# Fitting a nanobody to EutQ

The site on ethanolamine utilization protein EutQ, from Alphaproteobacteria, poses a mixed chemical problem. Prolines and aromatic rings offer nonpolar surface, but they lie among charged side chains and backbone groups that need polar partners. A binder, here a nanobody, has to suit both at once.

Target sequence: MTSTEKTPPRVARFADLSFAPRFAYPEMCEVTEVAGLADRSELAGGFARFRAAEIPWQVRYDELILVLEGQFSVETPEGVLSAGPRDTIWLPAGTPVTYRAEDALVFYSLQPASWASAEGEA

Starting nanobody: QVQLQESGGGLVQAGGSLRLSCAASGSSVRLDNMGWYRQAPGKQRELVAVIIEDFTHYADSVKGRFTISRDNAKNTVYLQMDSLRPEDTAVYYCNALPYDDPDIEYWGQGTQVTVSS

The two are predicted to dock like this:
């Protein structure tokens, strides 16, 4: 009965987006998802803003990060990945990271969009 | 809901050691990102150490002196603090996040560590 069709094509206007806190470090990272699981999409993407950030995490998804503003670093077991505007960072699922930035804006895209709902969702 | 209880704080002379423990109780939610933060009087709370599965991260100020570990069977995380300095004096807080939801966080009540010179 209920359709599982994807939502229609659209433009997400940056000026209209609302950022919300992300991670257990609310002063350091805000995000706004522009497409993802709510659209029945296989991938998710959005913007993340980092301020004086030092955020340890382990990615549960394959991820590409495009830096739009500022300098953005990802510490990994193999070394520090440093990027500026127009640079991209590839992070395969399972990579332990520490995100670092003084003031950066990035666009991220990740797959699967359902990463949180498949395991341990409370 | 999850409750975190710290223990092991106290007064110690510089160069000494302490071992902090933080036990999680009250829920079957899988906690995977667990760690320690500290706050000295008049300062912001700062990261000390975090353990995620088998991976650890330490603040630069404590690398080589502090070791984080966990016992998954007991839902307990430990912080071994060696070569303590007066600058390590702070309230130490345990923190934990669910496995796949970093926007939910749990904090303990804190345990005082005082390092005298």
């Amino acid at each position: 009965m209920t359709s599982t069709e994807k939502t229609p094509p659209r433009v997400a206007r940056f000026a209209d987006l609302s950022f919300a806190p992300r991670f257990a470090y609310p002063e350091m990272c805000e995000v706004t998802e522009v497409a993802g699981l709510a659209d029945r999409s296989e991938l998710a993407g959005g913007f993340a803003r980092f301020r004086a950030a030092e955020i340890p995490w382990q990615v549960r998804y394959d991820e590409l990060i495009l830096v739009l503003e500022g300098q953005f670093s990802v510490e990994t077991p193999e070394g520090v990945l440093s990027a500026g505007p127009r640079d991209t960072i590839w992070l395969p699922a399972g990579t332990p990271v520490t995100y670092r930035a003084e003031d950066a804006l990035v666009f991220y895209s990740l797959q699967p969009a359902s990463w949180a709902s498949a395991e341990g969702e409370a | 809901q999850v409750q975190l209880q710290e223990s092991g704080g106290g007064l110690v002379q510089a160069g000494g050691s302490l071992r902090l423990s933080c036990a999680a109780s009250g829920s079957s939610v899988r906690l995977d990102n667990m760690g320690w933060y500290r706050q000295a009087p008049g300062k912001q709370r700062e990261l000390v150490a975090v353990i995620i599965e088998d991976f650890t991260h330490y603040a630069d100020s404590v690398k080589g002196r502090f070791t984080i570990s966990r016992d998954n069977a007991k839902n307990t995380v430990y912080l071994q603090m060696d070569s303590l300095r007066p600058e390590d004096t702070a309230v130490y807080y345990c923190n934990a996040l669910p496995y796949d939801d970093p926007d939910i966080e749990y904090w303990g009540q804190g345990t005082q560590v005082t390092v005298s010179s």

Nothing here is measured in a lab: structures and outcomes alike are computed predictions. Numbering runs sequentially along each chain rather than following an antibody scheme. Swaps are always in the binder, and each variant is built from and compared with the reference, the best design so far.

## E53→V/Y99→F/D101→R

In CDR2, E53 forms a salt bridge with target R60. In CDR3, Y99 lies against target R60 and E119, while D101 has no steady partner. What would you anticipate for binding?

A steep predicted decline, with no reliable placement on the target. Removing an acid and adding an arginine may suit the positive R60 poorly, though no swap is isolated.

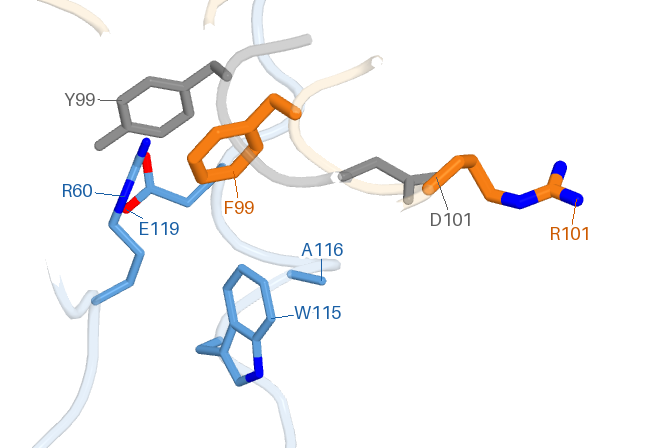
Y99→F/D101→R near target R60, W115 and E119, with old side chains gray, new ones orange and target residues blue. Only one of the repeated predictions is pictured each time, with dashes for its possible hydrogen bonds; a bond that most other predictions lack is treated as absent in the text.

## P102→F/I104→V

In CDR3, P102 rests against target R22, F23, W57 and W115, and its backbone hydrogen-bonds to that of target A24. I104 makes no lasting contact. Would you expect these swaps to destabilise the complex?

Yes, it is likely destabilised, and no convincing pose emerges. The contacts do not reveal which swap is responsible.

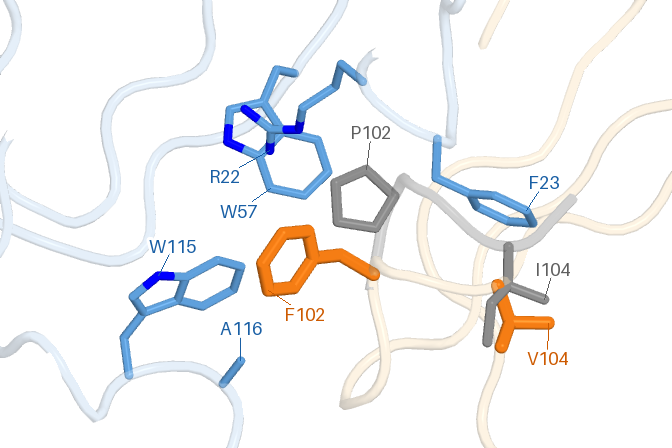
P102→F/I104→V near target F23, W57 and W115.

## N33→Q/L97→G/E105→A

N33 in CDR1 grazes target P56 and W57, while L97 and E105 in CDR3 both meet target A24. How should this variant compare with the reference?

It is predicted to bind far worse, without a settled pose. Glycine at 97 may strip away nonpolar cover and loosen the loop, but the other swaps cloud that inference.

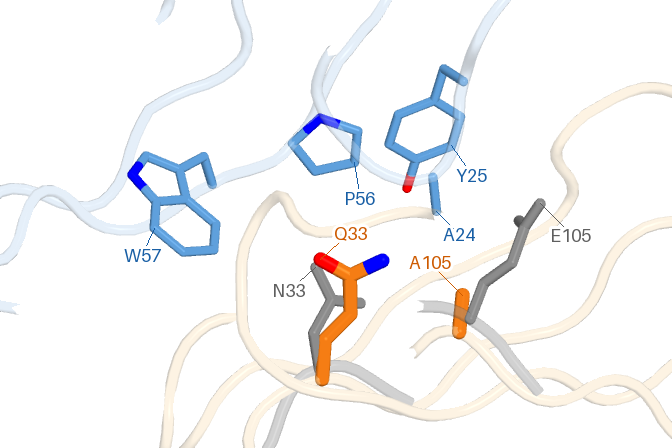
N33→Q/E105→A laid onto the earlier pose, near target A24, P56 and W57.

## Y99→I/D100→E/D103→Y

Within CDR3, Y99 contacts target R60 and E119, and D100 touches target W115 and A116. D103 makes a salt bridge with target R22 and a hydrogen bond to the backbone of target F23. Is this change neutral?

No, it is predicted to be very detrimental, and the binder's position becomes uncertain. Tyrosine cannot supply the charge that pairs with R22, which is one plausible cost.

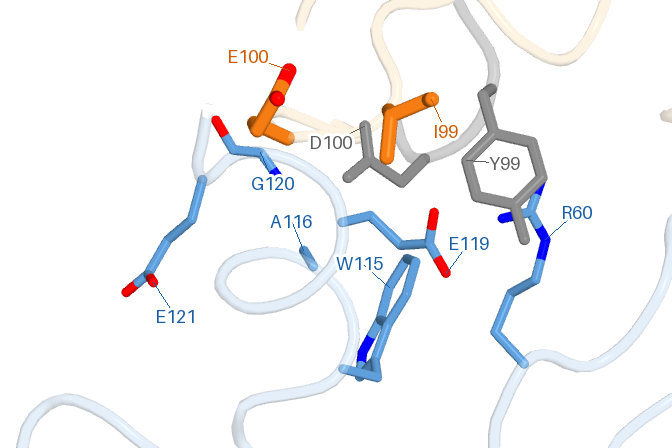
Y99→I/D100→E near target R60, W115, A116 and E119.

## F55→Y/L97→I/P102→F

F55 in CDR2 leans on target P96, L97 meets target A24, and P102 sits against target R22, F23, W57 and W115. What outcome would you anticipate?

A predicted improvement, making this the new reference. Y55 contacts target P77, P96 and V97, and hydrogen-bonds to both the side chain and backbone of target T98. I97 still meets A24. F102 lies against target F23, W57, R60 and W115, without the backbone bond to A24.

The added hydroxyl at 55 is an attractive explanation, although the swaps share the credit. Evidently phenylalanine at 102 can be accommodated in this setting.

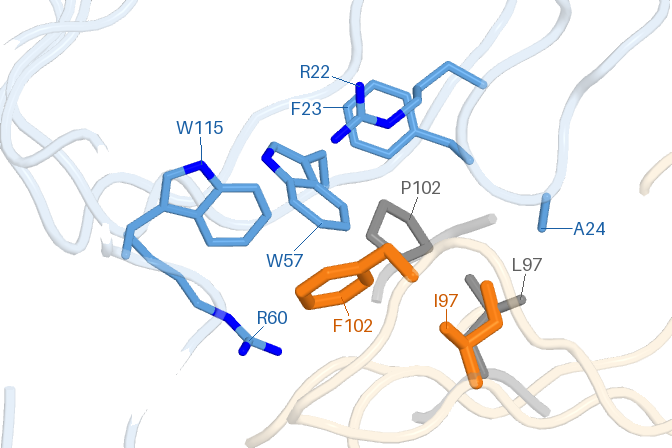
P102→F/L97→I near target F23, A24, W57 and W115.

## Y55→L/F102→Y

Y55 bonds to target T98 beside P77, P96 and V97, while F102 lies among target F23, W57, R60 and W115. Would you expect a less stable complex?

Yes, it is likely much less stable, with no dependable pose. Leucine offers T98 no polar partner, and a hydroxyl at 102 might also fit poorly among the target's rings.

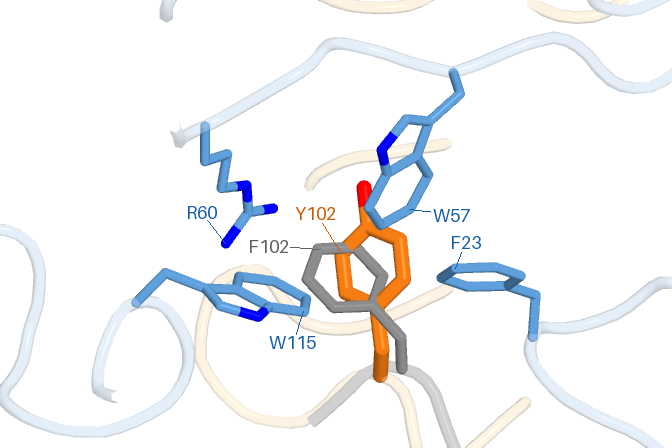
F102→Y laid onto the earlier pose, near target F23, W57, R60 and W115.

## V50→I/Y55→W/Y99→N

V50 in CDR2 touches target P56, and Y55 engages target P96 and T98. Y99 lies along target R60 and hydrogen-bonds to it through the backbone. How should binding compare with the reference?

It is predicted to be far weaker, and the placement is unresolved. Larger side chains could crowd the target's strands, while asparagine gives R60 less surface to rest on.

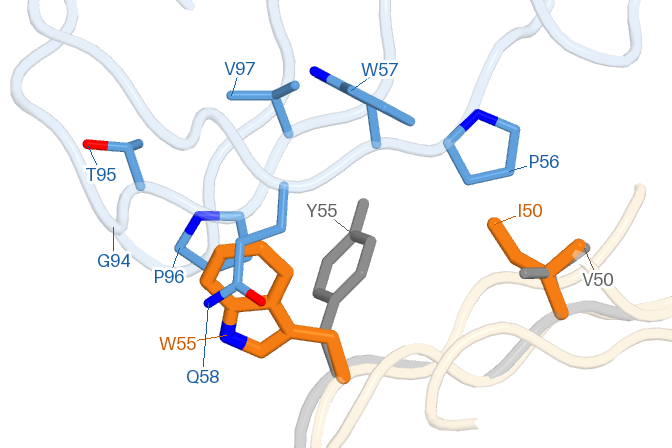
Y55→W/V50→I laid onto the earlier pose, near target P56, P96 and V97.

## Y55→F/Y99→V/E105→Y

Y55 bonds to target T98, Y99 flanks target R60, and E105 touches target A24. Are these swaps neutral for binding?

No, they are modelled as very harmful, leaving no trustworthy pose. Phenylalanine lacks the hydroxyl for T98, but the starting design holds a pose with F55, so the other swaps probably contribute.

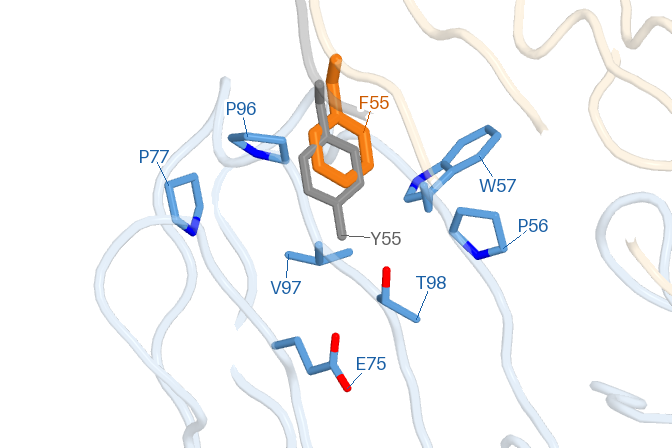
Y55→F near target P77, P96, V97 and T98.

## Y55→K/Y99→R/E105→N

The same binder positions change, with Y55 at target P96 and T98, Y99 at target R60, and E105 at target A24. What would you anticipate?

A large predicted decline, with no clear docking position. Flexible lysine may be a poor substitute for a ring against proline, and arginine at 99 could repel R60.

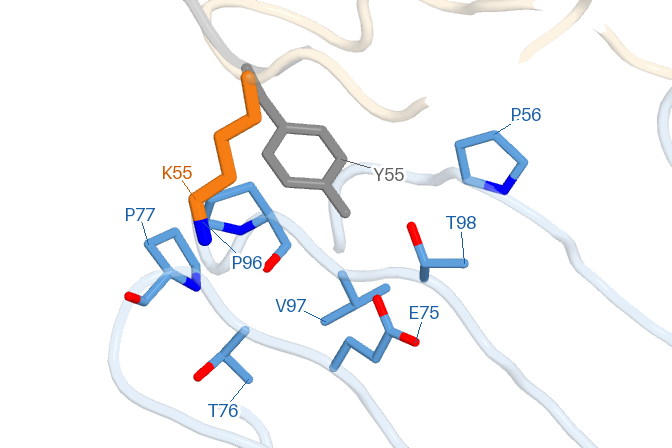
Y55→K laid onto the earlier pose, near target P77, P96 and T98.

## D32→N/D100→K/F102→P

In the reference, D32 of CDR1 only brushes target R60. D100 touches target E119, and F102 contacts target F23, W57, R60 and W115. Would you expect these swaps to destabilise the complex?

No, it is likely stabilised, and this variant becomes the reference. P102 regains the backbone bond with target A24 and sits against W57 and W115. K100 touches target A116, and N32 skims target W57, Q58 and R60. Binder N33 gains a hydrogen bond to the backbone of target P56, and binder E53 to target Q58.

Proline may hold the loop in a shape that suits backbone pairing. Lysine might suit the target's acidic tail, though it forms no salt bridge there.

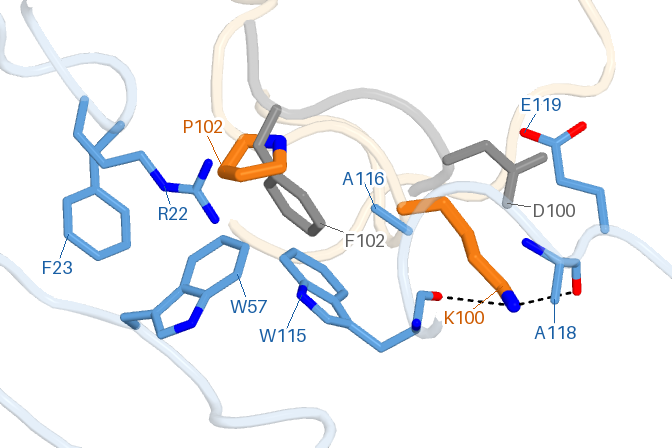
F102→P/D100→K near target W57, W115, A116 and E119.

## E53→L/Y55→L/I97→L

E53 now bonds to target Q58, Y55 bonds to target T98, and I97 contacts target A24 and Y25. How should this variant compare with the reference?

It is expected to bind far worse, and no firm pose is found. Leucine side chains cannot hydrogen-bond, so CDR2 probably loses its polar hold on Q58 and T98.

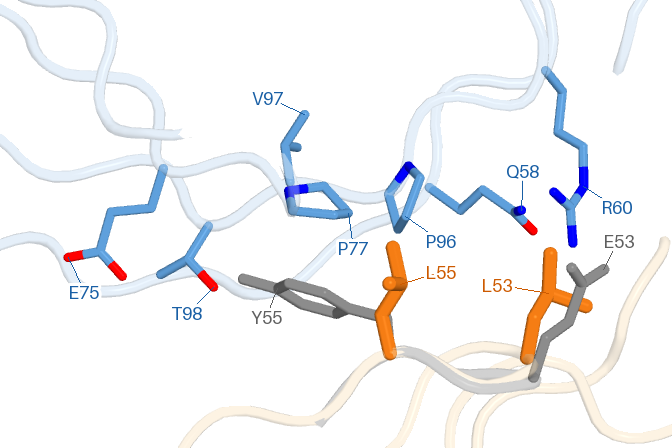
Y55→L/E53→L laid onto the earlier pose, near target Q58, P96 and T98.

## N32→D/Y55→I/I97→V

N32 lightly touches target W57, Q58 and R60. Y55 engages target P96 and T98, and I97 meets target A24 and Y25. Is this a neutral change?

No, it is predicted to be strongly detrimental, with the pose left in doubt. Isoleucine has neither ring nor hydroxyl, making position 55 a suspect, although the shorter valine at 97 could also matter.

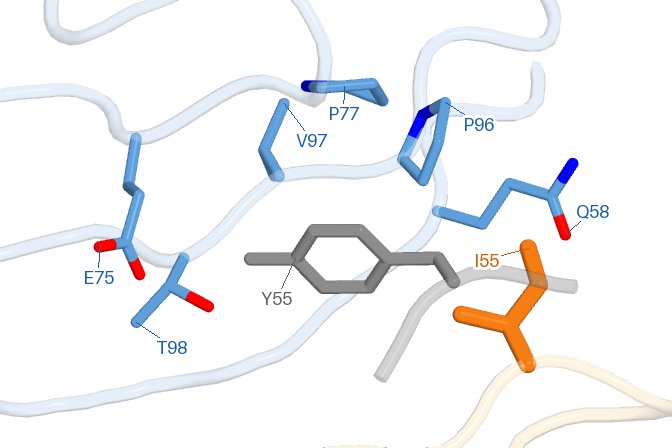
Y55→I near target P77, P96, V97 and T98.

## Y55→D/Y99→S

Y55 covers target P77, P96 and V97 while bonding to T98. Y99 rests against target R60 and hydrogen-bonds to it. What would you anticipate for binding?

A sharp predicted decline, without a credible pose. Both replacements can hydrogen-bond, but they probably lack the reach and broad surface of tyrosine.

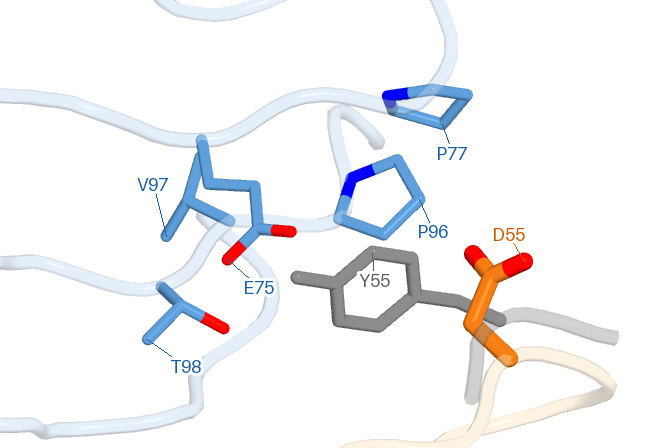
Y55→D near target E75, P77, P96 and T98.

## R30→Y/Y55→H

R30 in CDR1 has no steady target partner, while Y55 contacts target P77, P96, V97 and T98. Would you expect the complex to be destabilised?

Yes, it is likely destabilised a great deal, though it keeps a pose. Y30 finds no partner either, and H55 retains only the contact with P96. The hydrogen bonds from binder N33 to target P56 and binder E53 to target Q58 also disappear. Histidine seems too short to reach T98, making this the most direct evidence for tyrosine at 55.

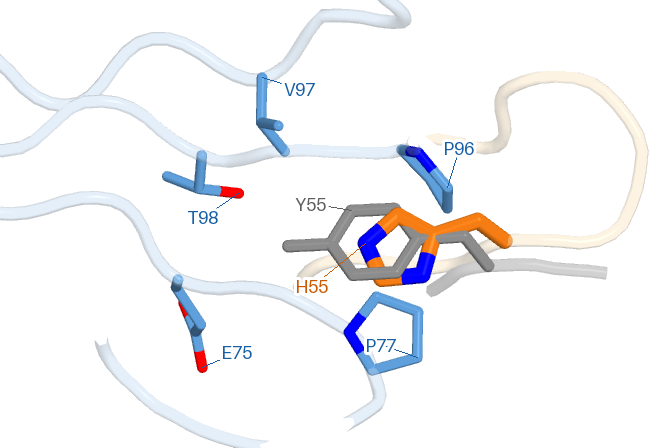
Y55→H near target P77, P96, V97 and T98.

## N33→R/Y55→F/K100→Y

N33 bonds to the backbone of target P56, Y55 bonds to target T98, and K100 touches target A116. How should binding compare with the reference?

It is predicted to be much poorer, and the binder cannot be placed with confidence. The hydroxyl at 55 is gone, and arginine may be too long for the space beside P56.

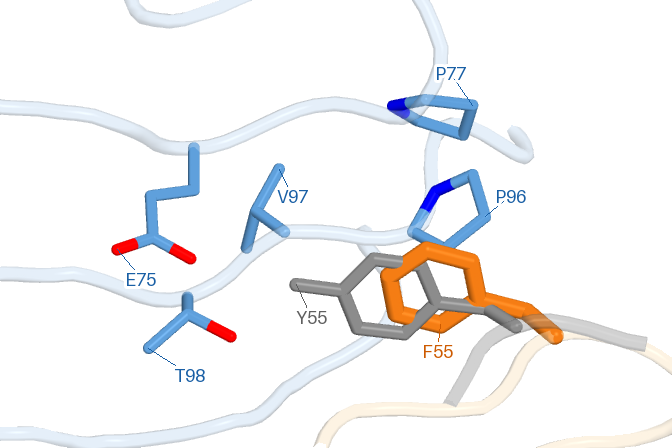
Y55→F near target P77, P96, V97 and T98.

## N32→D/E105→A

N32 makes glancing contact with target W57, Q58 and R60, and E105 rests against target A24. Are these swaps neutral?

No, they are predicted to be beneficial, and the variant becomes the reference. D32 forms a salt bridge with R60, while A105 only grazes A24. Binder I52 and E53 lose their contacts with target Q58.

The charge pair may explain the gain, but E105→A could contribute. Each swap also appears in an earlier, much poorer variant, so the accompanying changes matter.

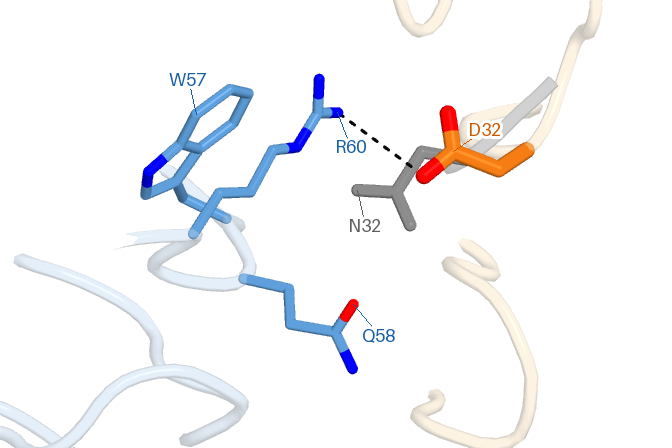
N32→D near target W57, Q58 and R60.

## R30→K/I97→M/P102→G

R30 brushes target A122, and I97 meets target A24. P102 lies against target W57 and W115 and pairs with the backbone of A24. What outcome would you anticipate?

A large predicted decline. M97 contacts target A24 and Y25, but K30 and G102 have no steady partners, and binder Y99 loses its backbone bond to target R60. Glycine probably leaves the tryptophans uncovered and lets CDR3 slacken.

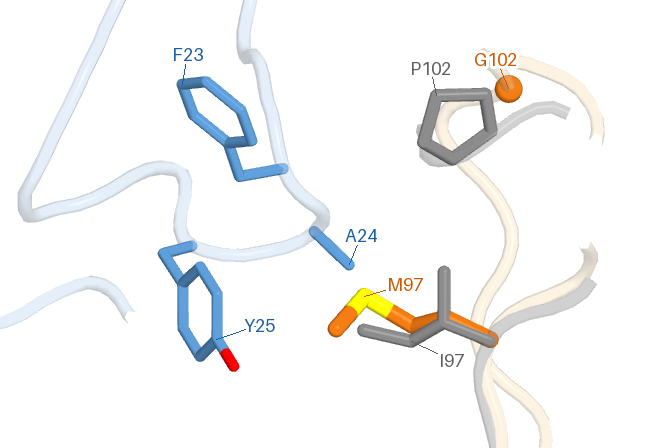
P102→G/I97→M near target F23, A24 and Y25, with the old binder laid onto the new pose.

## The resulting design

The best design is the N32→D/E105→A variant, which differs from the start by F55→Y/L97→I/D100→K/E105→A. It is predicted to bind far better than the starting nanobody, although its modelled interface is only moderately confident.

Final sequence: QVQLQESGGGLVQAGGSLRLSCAASGSSVRLDNMGWYRQAPGKQRELVAVIIEDYTHYADSVKGRFTISRDNAKNTVYLQMDSLRPEDTAVYYCNAIPYKDPDIAYWGQGTQVTVSS

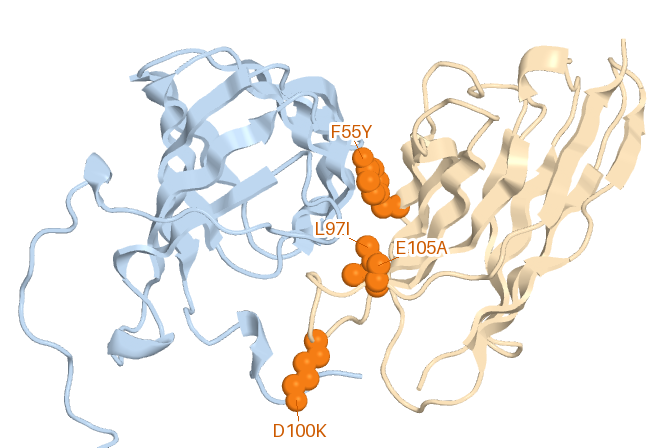
The whole final complex, with the target pale blue, the binder pale orange and side chains that differ from the start as orange spheres.

## What EutQ asks of a binder

The predictions favor tyrosine at binder position 55, with a ring for target P77, P96 and V97 and a hydroxyl for target T98. Nearby, nonpolar binder L47, V50 and I52 cover target P56, and binder H57 hydrogen-bonds to target E54 and T98. Framework Y37 pairs with target Y25. These neighbours are largely untested.

In CDR3, the predictions favor isoleucine at 97 against target A24, tyrosine at 99 along target R60, and proline at 102 against target W57 and W115, though phenylalanine can also fit there. Aspartates at binder 32 and 103 complement target R60 and R22. Binder K100 and A105 are carried along without a clear role.

The models argue against replacing binder Y55 or Y99, putting glycine at 97 or 102, or removing the charge at 103. Because every variant combines swaps, these are patterns across designs rather than proven effects of single residues.